The target was a DUF5069 domain-containing protein from a Gemmatimonadota bacterium, and the sequence used may represent a single domain of it.

Target sequence: MAPTLSSIDQGPLGICQLPRTWLKTCLRARGWLHLDYPDCAEGSLDQRCLQTLQVDQDAALAFLREEMPTYLAFEDWVRQEGTIKEEAVAAFNQRLLEREHNAAKQAEIHATLQRPPTWTSGVLLNHLEDWHYAHQGLVGQ

The starting design was a 72-residue helical minibinder: SKEKLLEILDEFRKESSDYLLYNGSLDEFIEFNKEFFKIFEKVIKYIDDDDDDDLTEDDLRDMLKKIRNKFR

The predicted pose of the binder on its target:
Amino acid sequence: MAPTLSSIDQGPLGICQLPRTWLKTCLRARGWLHLDYPDCAEGSLDQRCLQTLQVDQDAALAFLREEMPTYLAFEDWVRQEGTIKEEAVAAFNQRLLEREHNAAKQAEIHATLQRPPTWTSGVLLNHLEDWHYAHQGLVGQ
Amino acid sequence: SKEKLLEILDEFRKESSDYLLYNGSLDEFIEFNKEFFKIFEKVIKYIDDDDDDDLTEDDLRDMLKKIRNKFR
């Protein structure tokens, strides 16, 4: 299954991506994550989010896979094991939001979906893009 | 109105995800994830399909209400 959490969703910690990384890793550990969704791949937003928090990636993945925590318990673990610098978090969020809410990117997504620009939620558009590419790969178009 | 259906769906997703991030177990979040994408696929199929069947805002809200009740 695809995750319901987008790259721009946040929990109380206030960093983008972290809820999506939690959900993807937990879904993978249960064997429920769709094969087209990599978790913590090289160069991924998962990896960049953990690097921003100065959290060891292997330790985070081990914790998630072994403990299967609630999201808030995962945030507590991140606060203990990482280093939260507000400027780094803000820079990560800003760069990611600029990427995901870029007007040219949104127009590209609508063109790819072959639809007029009727959708106004950047969060929903990010989900639709991911699902569209996975589906197109299966049907050959 | 197709745009309105997507807005309703996105508002529900955000409301439910926020609630479950603070209050839900992992198992509840996973089950919500499954139920949400069943409805999401119906909405996208309707939007992609030029068929004569219609999905009304009331129909969508009824389906979402059942999910909300399950996870509250």
């Amino acid at each position: 299954m695809a995750p319901t959490l987008s790259s721009i969703d946040q929990g109380p910690l206030g960093i983008c991506q972290l809820p999506r990384t939690w959900l993807k890793t937990c879904l993978r550990a249960r064997g429920w994550l769709h094969l087209d969704y990599p978790d913590c791949a090289e160069g991924s937003l998962d990896q960049r989010c953990l690097q921003t928090l100065q959290v060891d990636q292997d330790a985070a993945l081990a914790f998630l896979r072994e403990e299967m925590p609630t999201y808030l318990a995962f945030e507590d673990w991140v606060r203990q094991e990482g280093t939260i610098k507000e400027e780094a978090v803000a820079a990560f969020n800003q760069r990611l939001l600029e990427r995901e809410h870029n007007a040219a990117k949104q127009a590209e997504i609508h063109a790819t979906l072959q639809r007029p620009p009727t959708w106004t939620s950047g969060v929903l558009l990010n989900h639709l893009e991911d699902w569209h590419y996975a589906h197109q790969g299966l049907v050959g178009q | 109105s197709k745009e309105k259906l997507l807005e309703i769906l996105d508002e529900f997703r955000k409301e439910s995800s926020d609630y479950l991030l603070y209050n839900g177990s992992l198992d509840e979040f996973i089950e919500f994830n499954k139920e949400f994408f069943k409805i999401f696929e119906k909405v996208i199929k309707y939007i992609d399909d030029d068929d004569d069947d219609d999905l009304t805002e009331d129909d969508l809200r009824d389906m979402l209400k059942k999910i909300r009740n399950k996870f509250r």

The site combined the target's N-terminal loop, from Met1 to Pro12, with helical surfaces bearing Trp22, Leu23 and Arg30 in one stretch and Leu124, His127 and Trp131 in another. The binder faced it with its first two helices. All structures and binding effects described here were computed and would need to be confirmed by experiment. Each step made one or more substitutions in the parent, the best design up to that point.

## Step 1: M63L

According to the structural model, M63L left binding essentially unaffected. Binder position 63, in helix 3, had no lasting target contact as either methionine or leucine. Elsewhere, binder Phe32 lost touch with target Thr4 and binder Asn33 with target Pro3, at no evident cost. The starting design remained the parent.

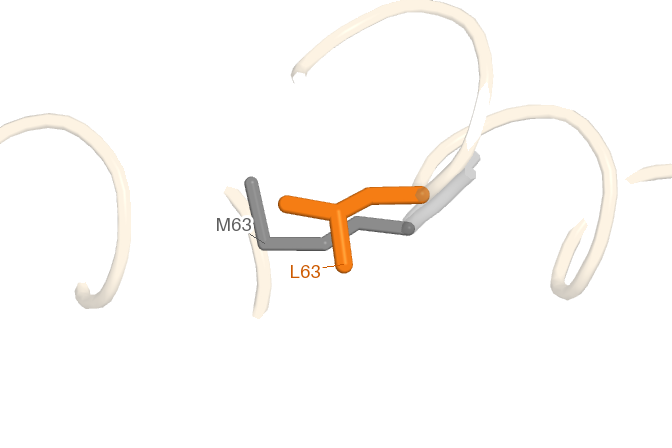
M63L, with the old side chain in gray and the new one in orange; target residues, blue in these close-ups, are too distant to appear here. Here and below, any dashes link polar atoms that lie close in one sampled model; the description keeps to bonds found in a majority of the models.

## Step 2: L21V + I47M

The predicted outcome of L21V + I47M was a large loss of binding. In the parent, Leu21 of helix 1 nestled among target Leu5, Pro19, Trp22 and Tyr71, while Ile47 of helix 2 lay against target Arg115. The variant could not be placed reliably on the target and was dropped. Valine may have been too short for the hydrophobic pocket, but neither substitution was tested alone.

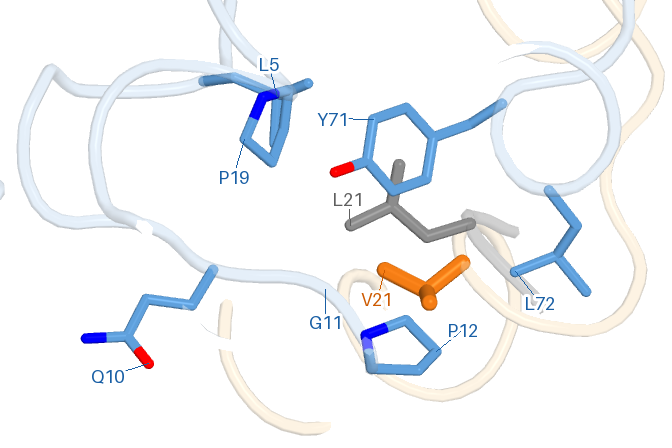
L21V, laid onto the earlier design's pose, with target Leu5, Pro19 and Tyr71 among the surrounding residues.

## Step 3: Y22H

Against the parent, Y22H was expected to lose on binding. Binder Tyr22, in helix 1, had rested on target Pro12, a common pairing of aromatic and proline rings. The smaller histidine may have covered the proline less well, although the variant's placement was too uncertain to show this. Tyrosine stayed.

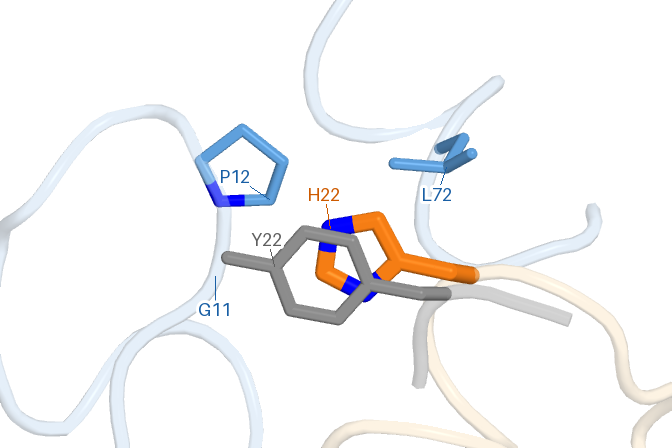
Y22H beside target Gly11, Pro12 and Leu72.

## Step 4: R13L

For R13L, the computed verdict was much weaker binding. From helix 1, binder Arg13 had formed a salt bridge with target Asp9 and a hydrogen bond to the backbone of target Thr4. Leucine can do neither, which probably explains why no dependable binding arrangement emerged. The substitution was discarded.

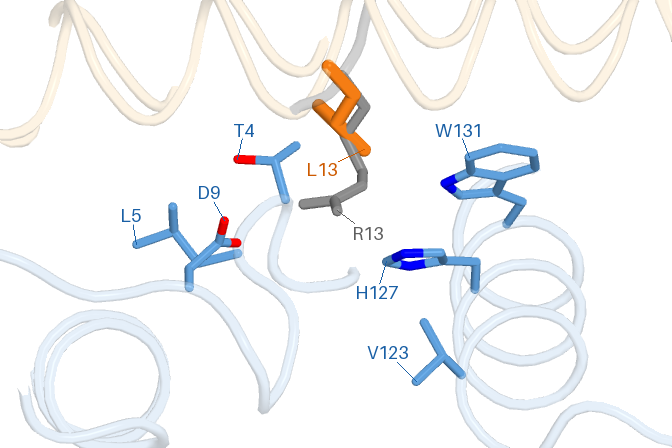
R13L with target Thr4, Asp9 and His127 among its neighbors.

## Step 5: E41N

Due to E41N, the modelled interaction was undermined. Binder Glu41, in helix 2, had leaned on target Trp131, and with asparagine the complex was no longer well defined. Asparagine is shorter, uncharged and less suited to a helix, and any of these differences could have mattered. Glutamate was retained.

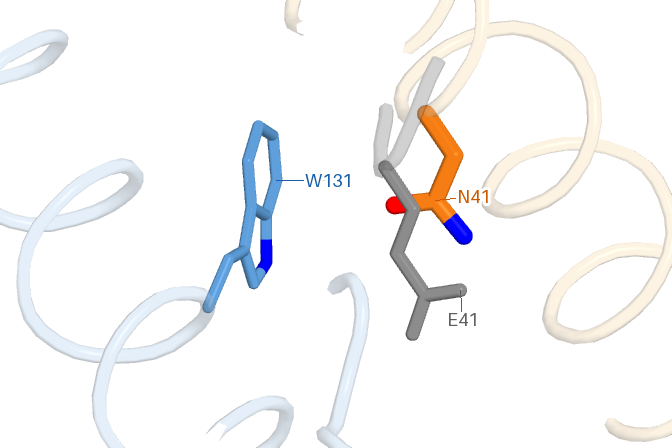
E41N next to target Trp131.

## Step 6: K34V

According to the structural model, K34V increased binding. Binder Lys34, in helix 2, had touched target Met1 and Trp32, whereas valine touched only Met1. The gain despite a lost contact suggested that a compact, nonpolar side chain suited this greasy spot better than a flexible, charged one. This variant became the parent.

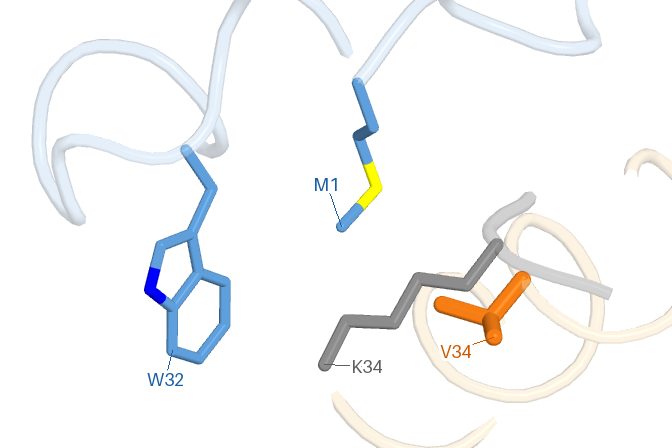
K34V near target Met1 and Trp32.

## Step 7: N33T

The computed outcome of N33T was a loss of binding. Binder Asn33, in helix 2, lay along target Met1, Pro3 and Thr4, hydrogen bonding to the backbone of Ala2 and Thr4 and to the Thr4 side chain. Threonine kept the side-chain bond and still touched Met1 and Thr4, but gave up Pro3 and the backbone bonds. The asparagine amide, both a donor and an acceptor, seemed better matched to this exposed backbone, and it stayed.

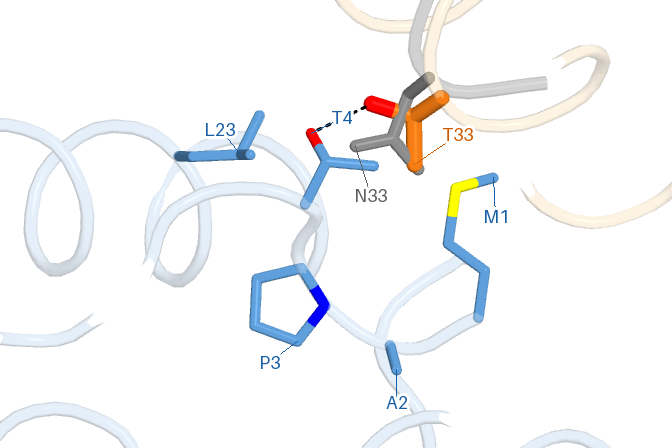
N33T alongside target Met1, Ala2, Pro3 and Thr4.

## Step 8: E41A

Set against the parent, E41A was predicted to bind less well. Binder Glu41 only grazed target Trp131 in this parent, and alanine only grazed target His135, so the contacts explained little. Since alanine favors helices, this result and E41N together pointed more toward glutamate's length or charge than toward helix stability. The parent was unchanged.

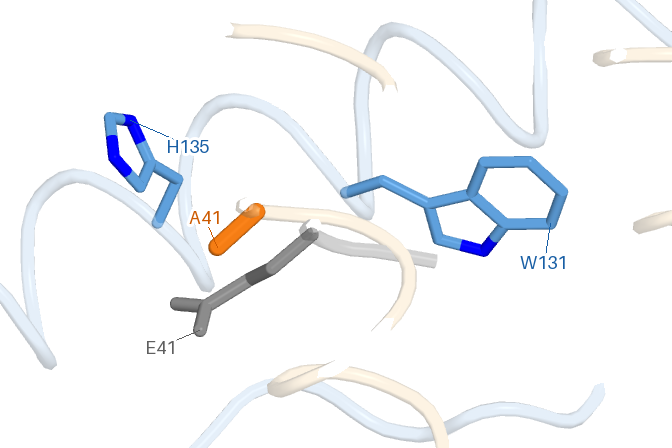
E41A with target Trp131 and His135.

## Step 9: F29M

With F29M, predicted binding improved on the parent. Binder Phe29, in helix 2, had sat against target Leu5, Trp22 and Leu23, and methionine kept Trp22 and Leu23. No new contact accounted for the gain, though a flexible hydrophobic chain may have fitted the space more easily than a rigid ring. F29M was carried forward alongside K34V.

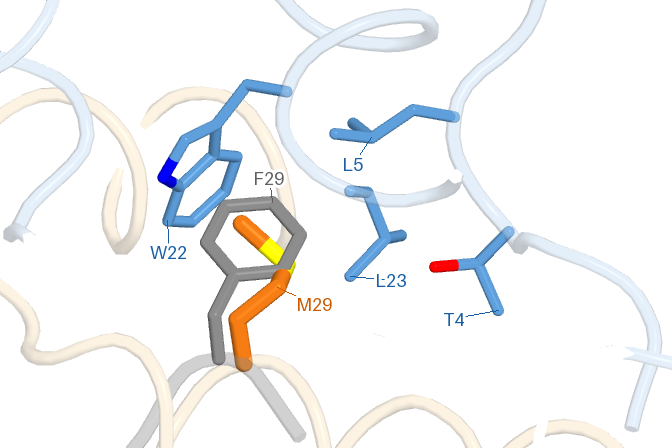
F29M among target Thr4, Leu5, Trp22 and Leu23.

## Step 10: V34P

V34P severely undermined the modelled interaction. Binder Val34 had been in contact with target Met1, but the proline variant found no convincing position on the target. Proline lacks the backbone NH that a helix needs, so it probably distorted helix 2 right beside Asn33. It was not kept.

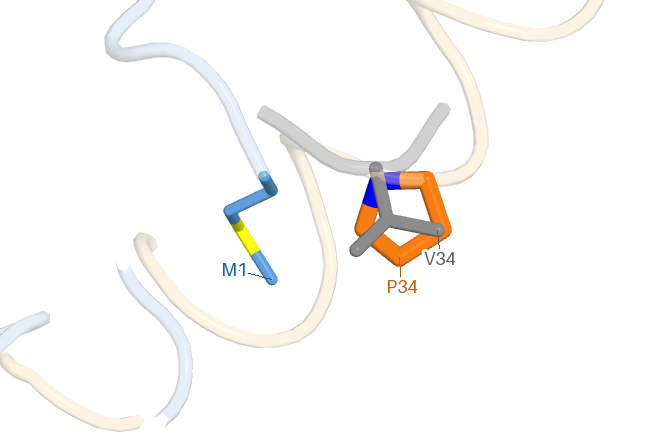
V34P near target Met1, with the variant superimposed on the earlier design's pose.

## Step 11: V34K

According to the structural model, V34K decreased binding sharply. This substitution restored the binder's original lysine, now with Met29 present. Lysine still reached target Met1, as valine had, but binder Ile30 lost its own contact with that residue. The result agreed with step 6 and suggested that valine helped Met1 settle against a continuous nonpolar surface. Val34 was retained.

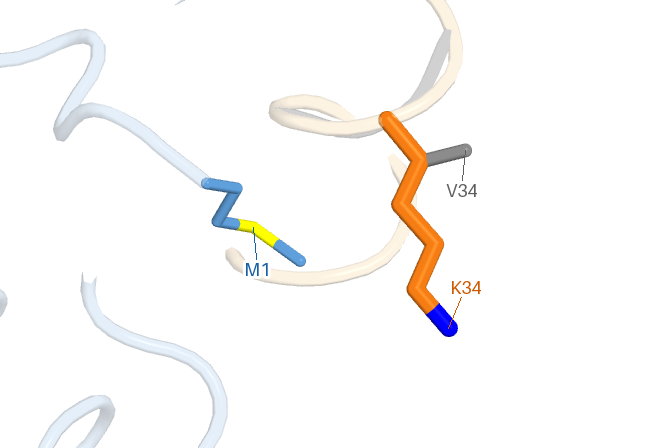
V34K beside target Met1.

## Step 12: N33T

The predicted outcome of N33T, this time in the Met29 parent, was again a loss. Threonine preserved the hydrogen bond to the target's Thr4 side chain but forfeited the Pro3 contact and the bonds to the Ala2 and Thr4 backbone. Binder Val34 also parted from target Met1, hinting that Asn33 held the terminus in place for its neighbors. The parent stood.

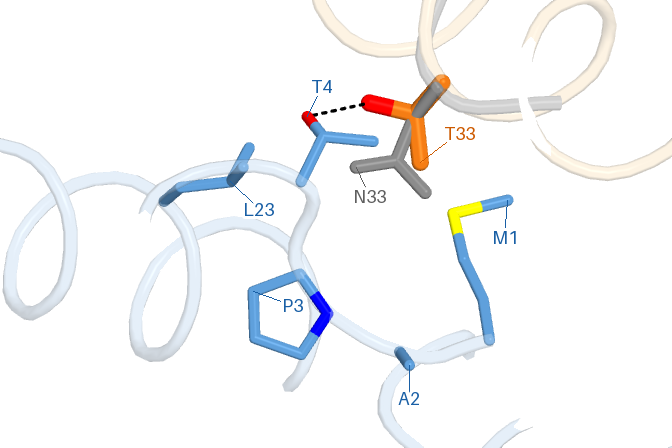
N33T facing target Met1 through Thr4, with Leu23 also shown.

## Step 13: N33I

Against the parent, N33I was expected to lose heavily on binding. Isoleucine touched target Met1, Thr4 and Leu23 but made none of asparagine's hydrogen bonds. Binder Phe32 gained contact with target Thr4, while binder Leu6, Val34 and Phe36 lost target Trp119, Met1 and Thr4, respectively. Hydrophobic contact apparently could not replace polar pairing here, and the variant was set aside.

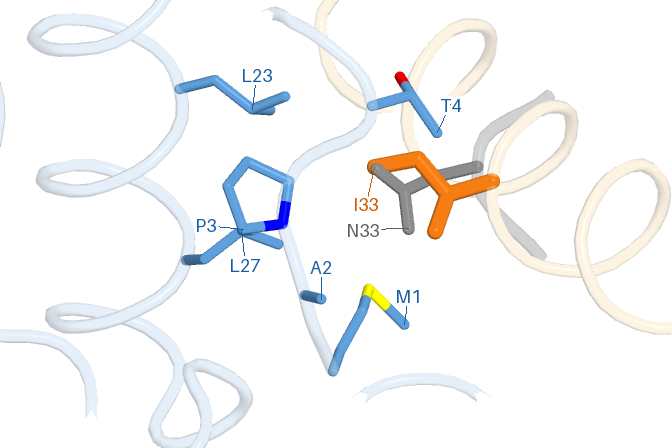
N33I with target Met1, Thr4 and Leu23 among the nearby residues.

## Step 14: F37V

For F37V, the computed verdict was far weaker binding than the parent's. Binder Phe37, in helix 2, had spanned target Ala2, Pro3, Thr4 and Trp131. Valine met target Ala134 and Leu138 instead, and binder Glu41 picked up target His135. The large ring had probably linked the target's N-terminal loop to its Trp131 helix, a gap too wide for valine. Phenylalanine stayed.

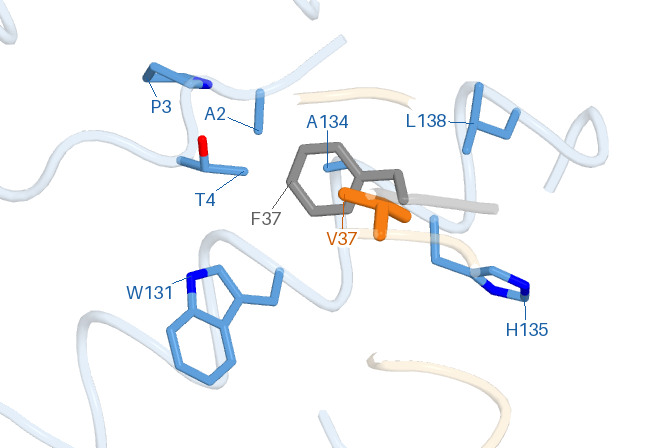
F37V with target Ala2, Pro3, Thr4, Trp131, Ala134 and Leu138.

## Step 15: D18A

D18A left the modelled interaction largely undisturbed. Binder Asp18, in helix 1, had merely brushed target Gln10, and alanine made no lasting contact. A new contact between binder Ile30 and target Arg30 brought no clear benefit. Position 18 appeared peripheral, and the substitution was not adopted.

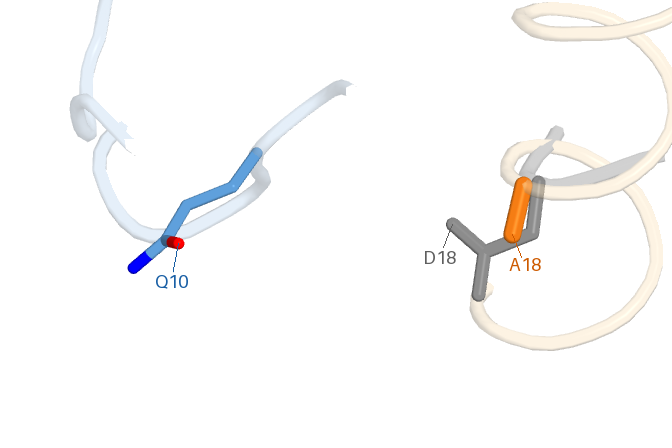
D18A near target Gln10.

## Step 16: N33T + D50E

According to the structural model, N33T + D50E greatly decreased binding. Binder Thr33 held on only to target Thr4, without the backbone hydrogen bonds, and binder Val34 lost target Met1. Position 50, in a binder loop, stayed clear of the target as either aspartate or glutamate. The direction matched the earlier N33T results, but the contacts did not establish whether D50E deepened the loss. Neither substitution was kept.

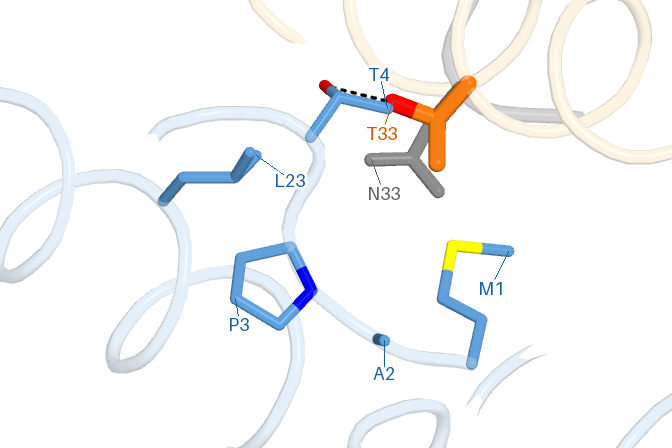
N33T with target Met1, Ala2, Pro3, Thr4 and Leu23.

## Step 17: D10E + Y22R

The predicted outcome of D10E + Y22R, both in binder helix 1, was an improvement. Asp10 had only skimmed target His127, whereas the longer glutamate lay against target Val123 and Leu124. Arg22 rested on target Pro12 as tyrosine had, so an aromatic ring was not essential there. Extra reach at position 10 may have helped, but the credit could not be divided between the substitutions. Both were carried forward.

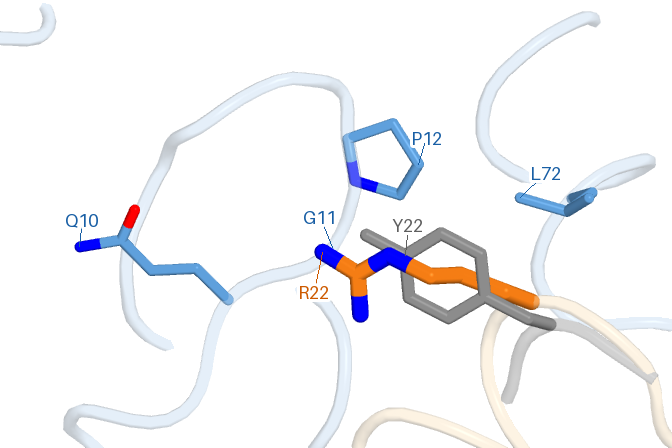
Y22R beside target Gln10, Gly11, Pro12 and Leu72.

## The resulting design

The best design carried D10E + Y22R + F29M + K34V. It was predicted to bind far better than the starting design, with a confidently modelled interface in which binder Arg13 also hydrogen bonded to target His127 and binder Met29 touched target Leu5.

Final sequence: SKEKLLEILEEFRKESSDYLLRNGSLDEMIEFNVEFFKIFEKVIKYIDDDDDDDLTEDDLRDMLKKIRNKFR

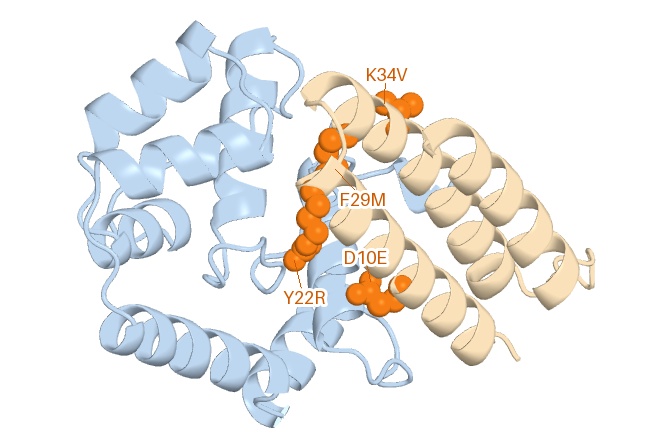
The final complex, with the target in pale blue, the binder in pale orange and the side chains that differ from the start as orange spheres.

## What the predictions favored

The predictions favored a precise grip on the target's N-terminal loop. That meant an amide at binder position 33 for the Ala2 and Thr4 backbone, arginine at 13 for Asp9 and Thr4, and a large ring at 37 reaching from the loop to Trp131. A compact nonpolar residue at 34 suited target Met1.

On the target's Trp22 surface, methionine was preferred to phenylalanine at binder position 29. Leu21 filled the neighboring pocket, though its importance was never isolated. Glutamate was the best residue tried at 41, and Glu10 and Arg22 were favored as a pair. Binder Leu26 and Phe40 added hydrophobic contact, and Asp27 and Asp48 formed salt bridges with target Arg30 and Arg115, but none of these was varied.

The computed results argued against hydrophobic replacements for Arg13 or Asn33, threonine at 33, shorter side chains at 37 or 41, histidine at 22, and lysine or proline at 34. The substitutions tried at binder positions 18 and 63, which had little or no target contact, made no clear difference.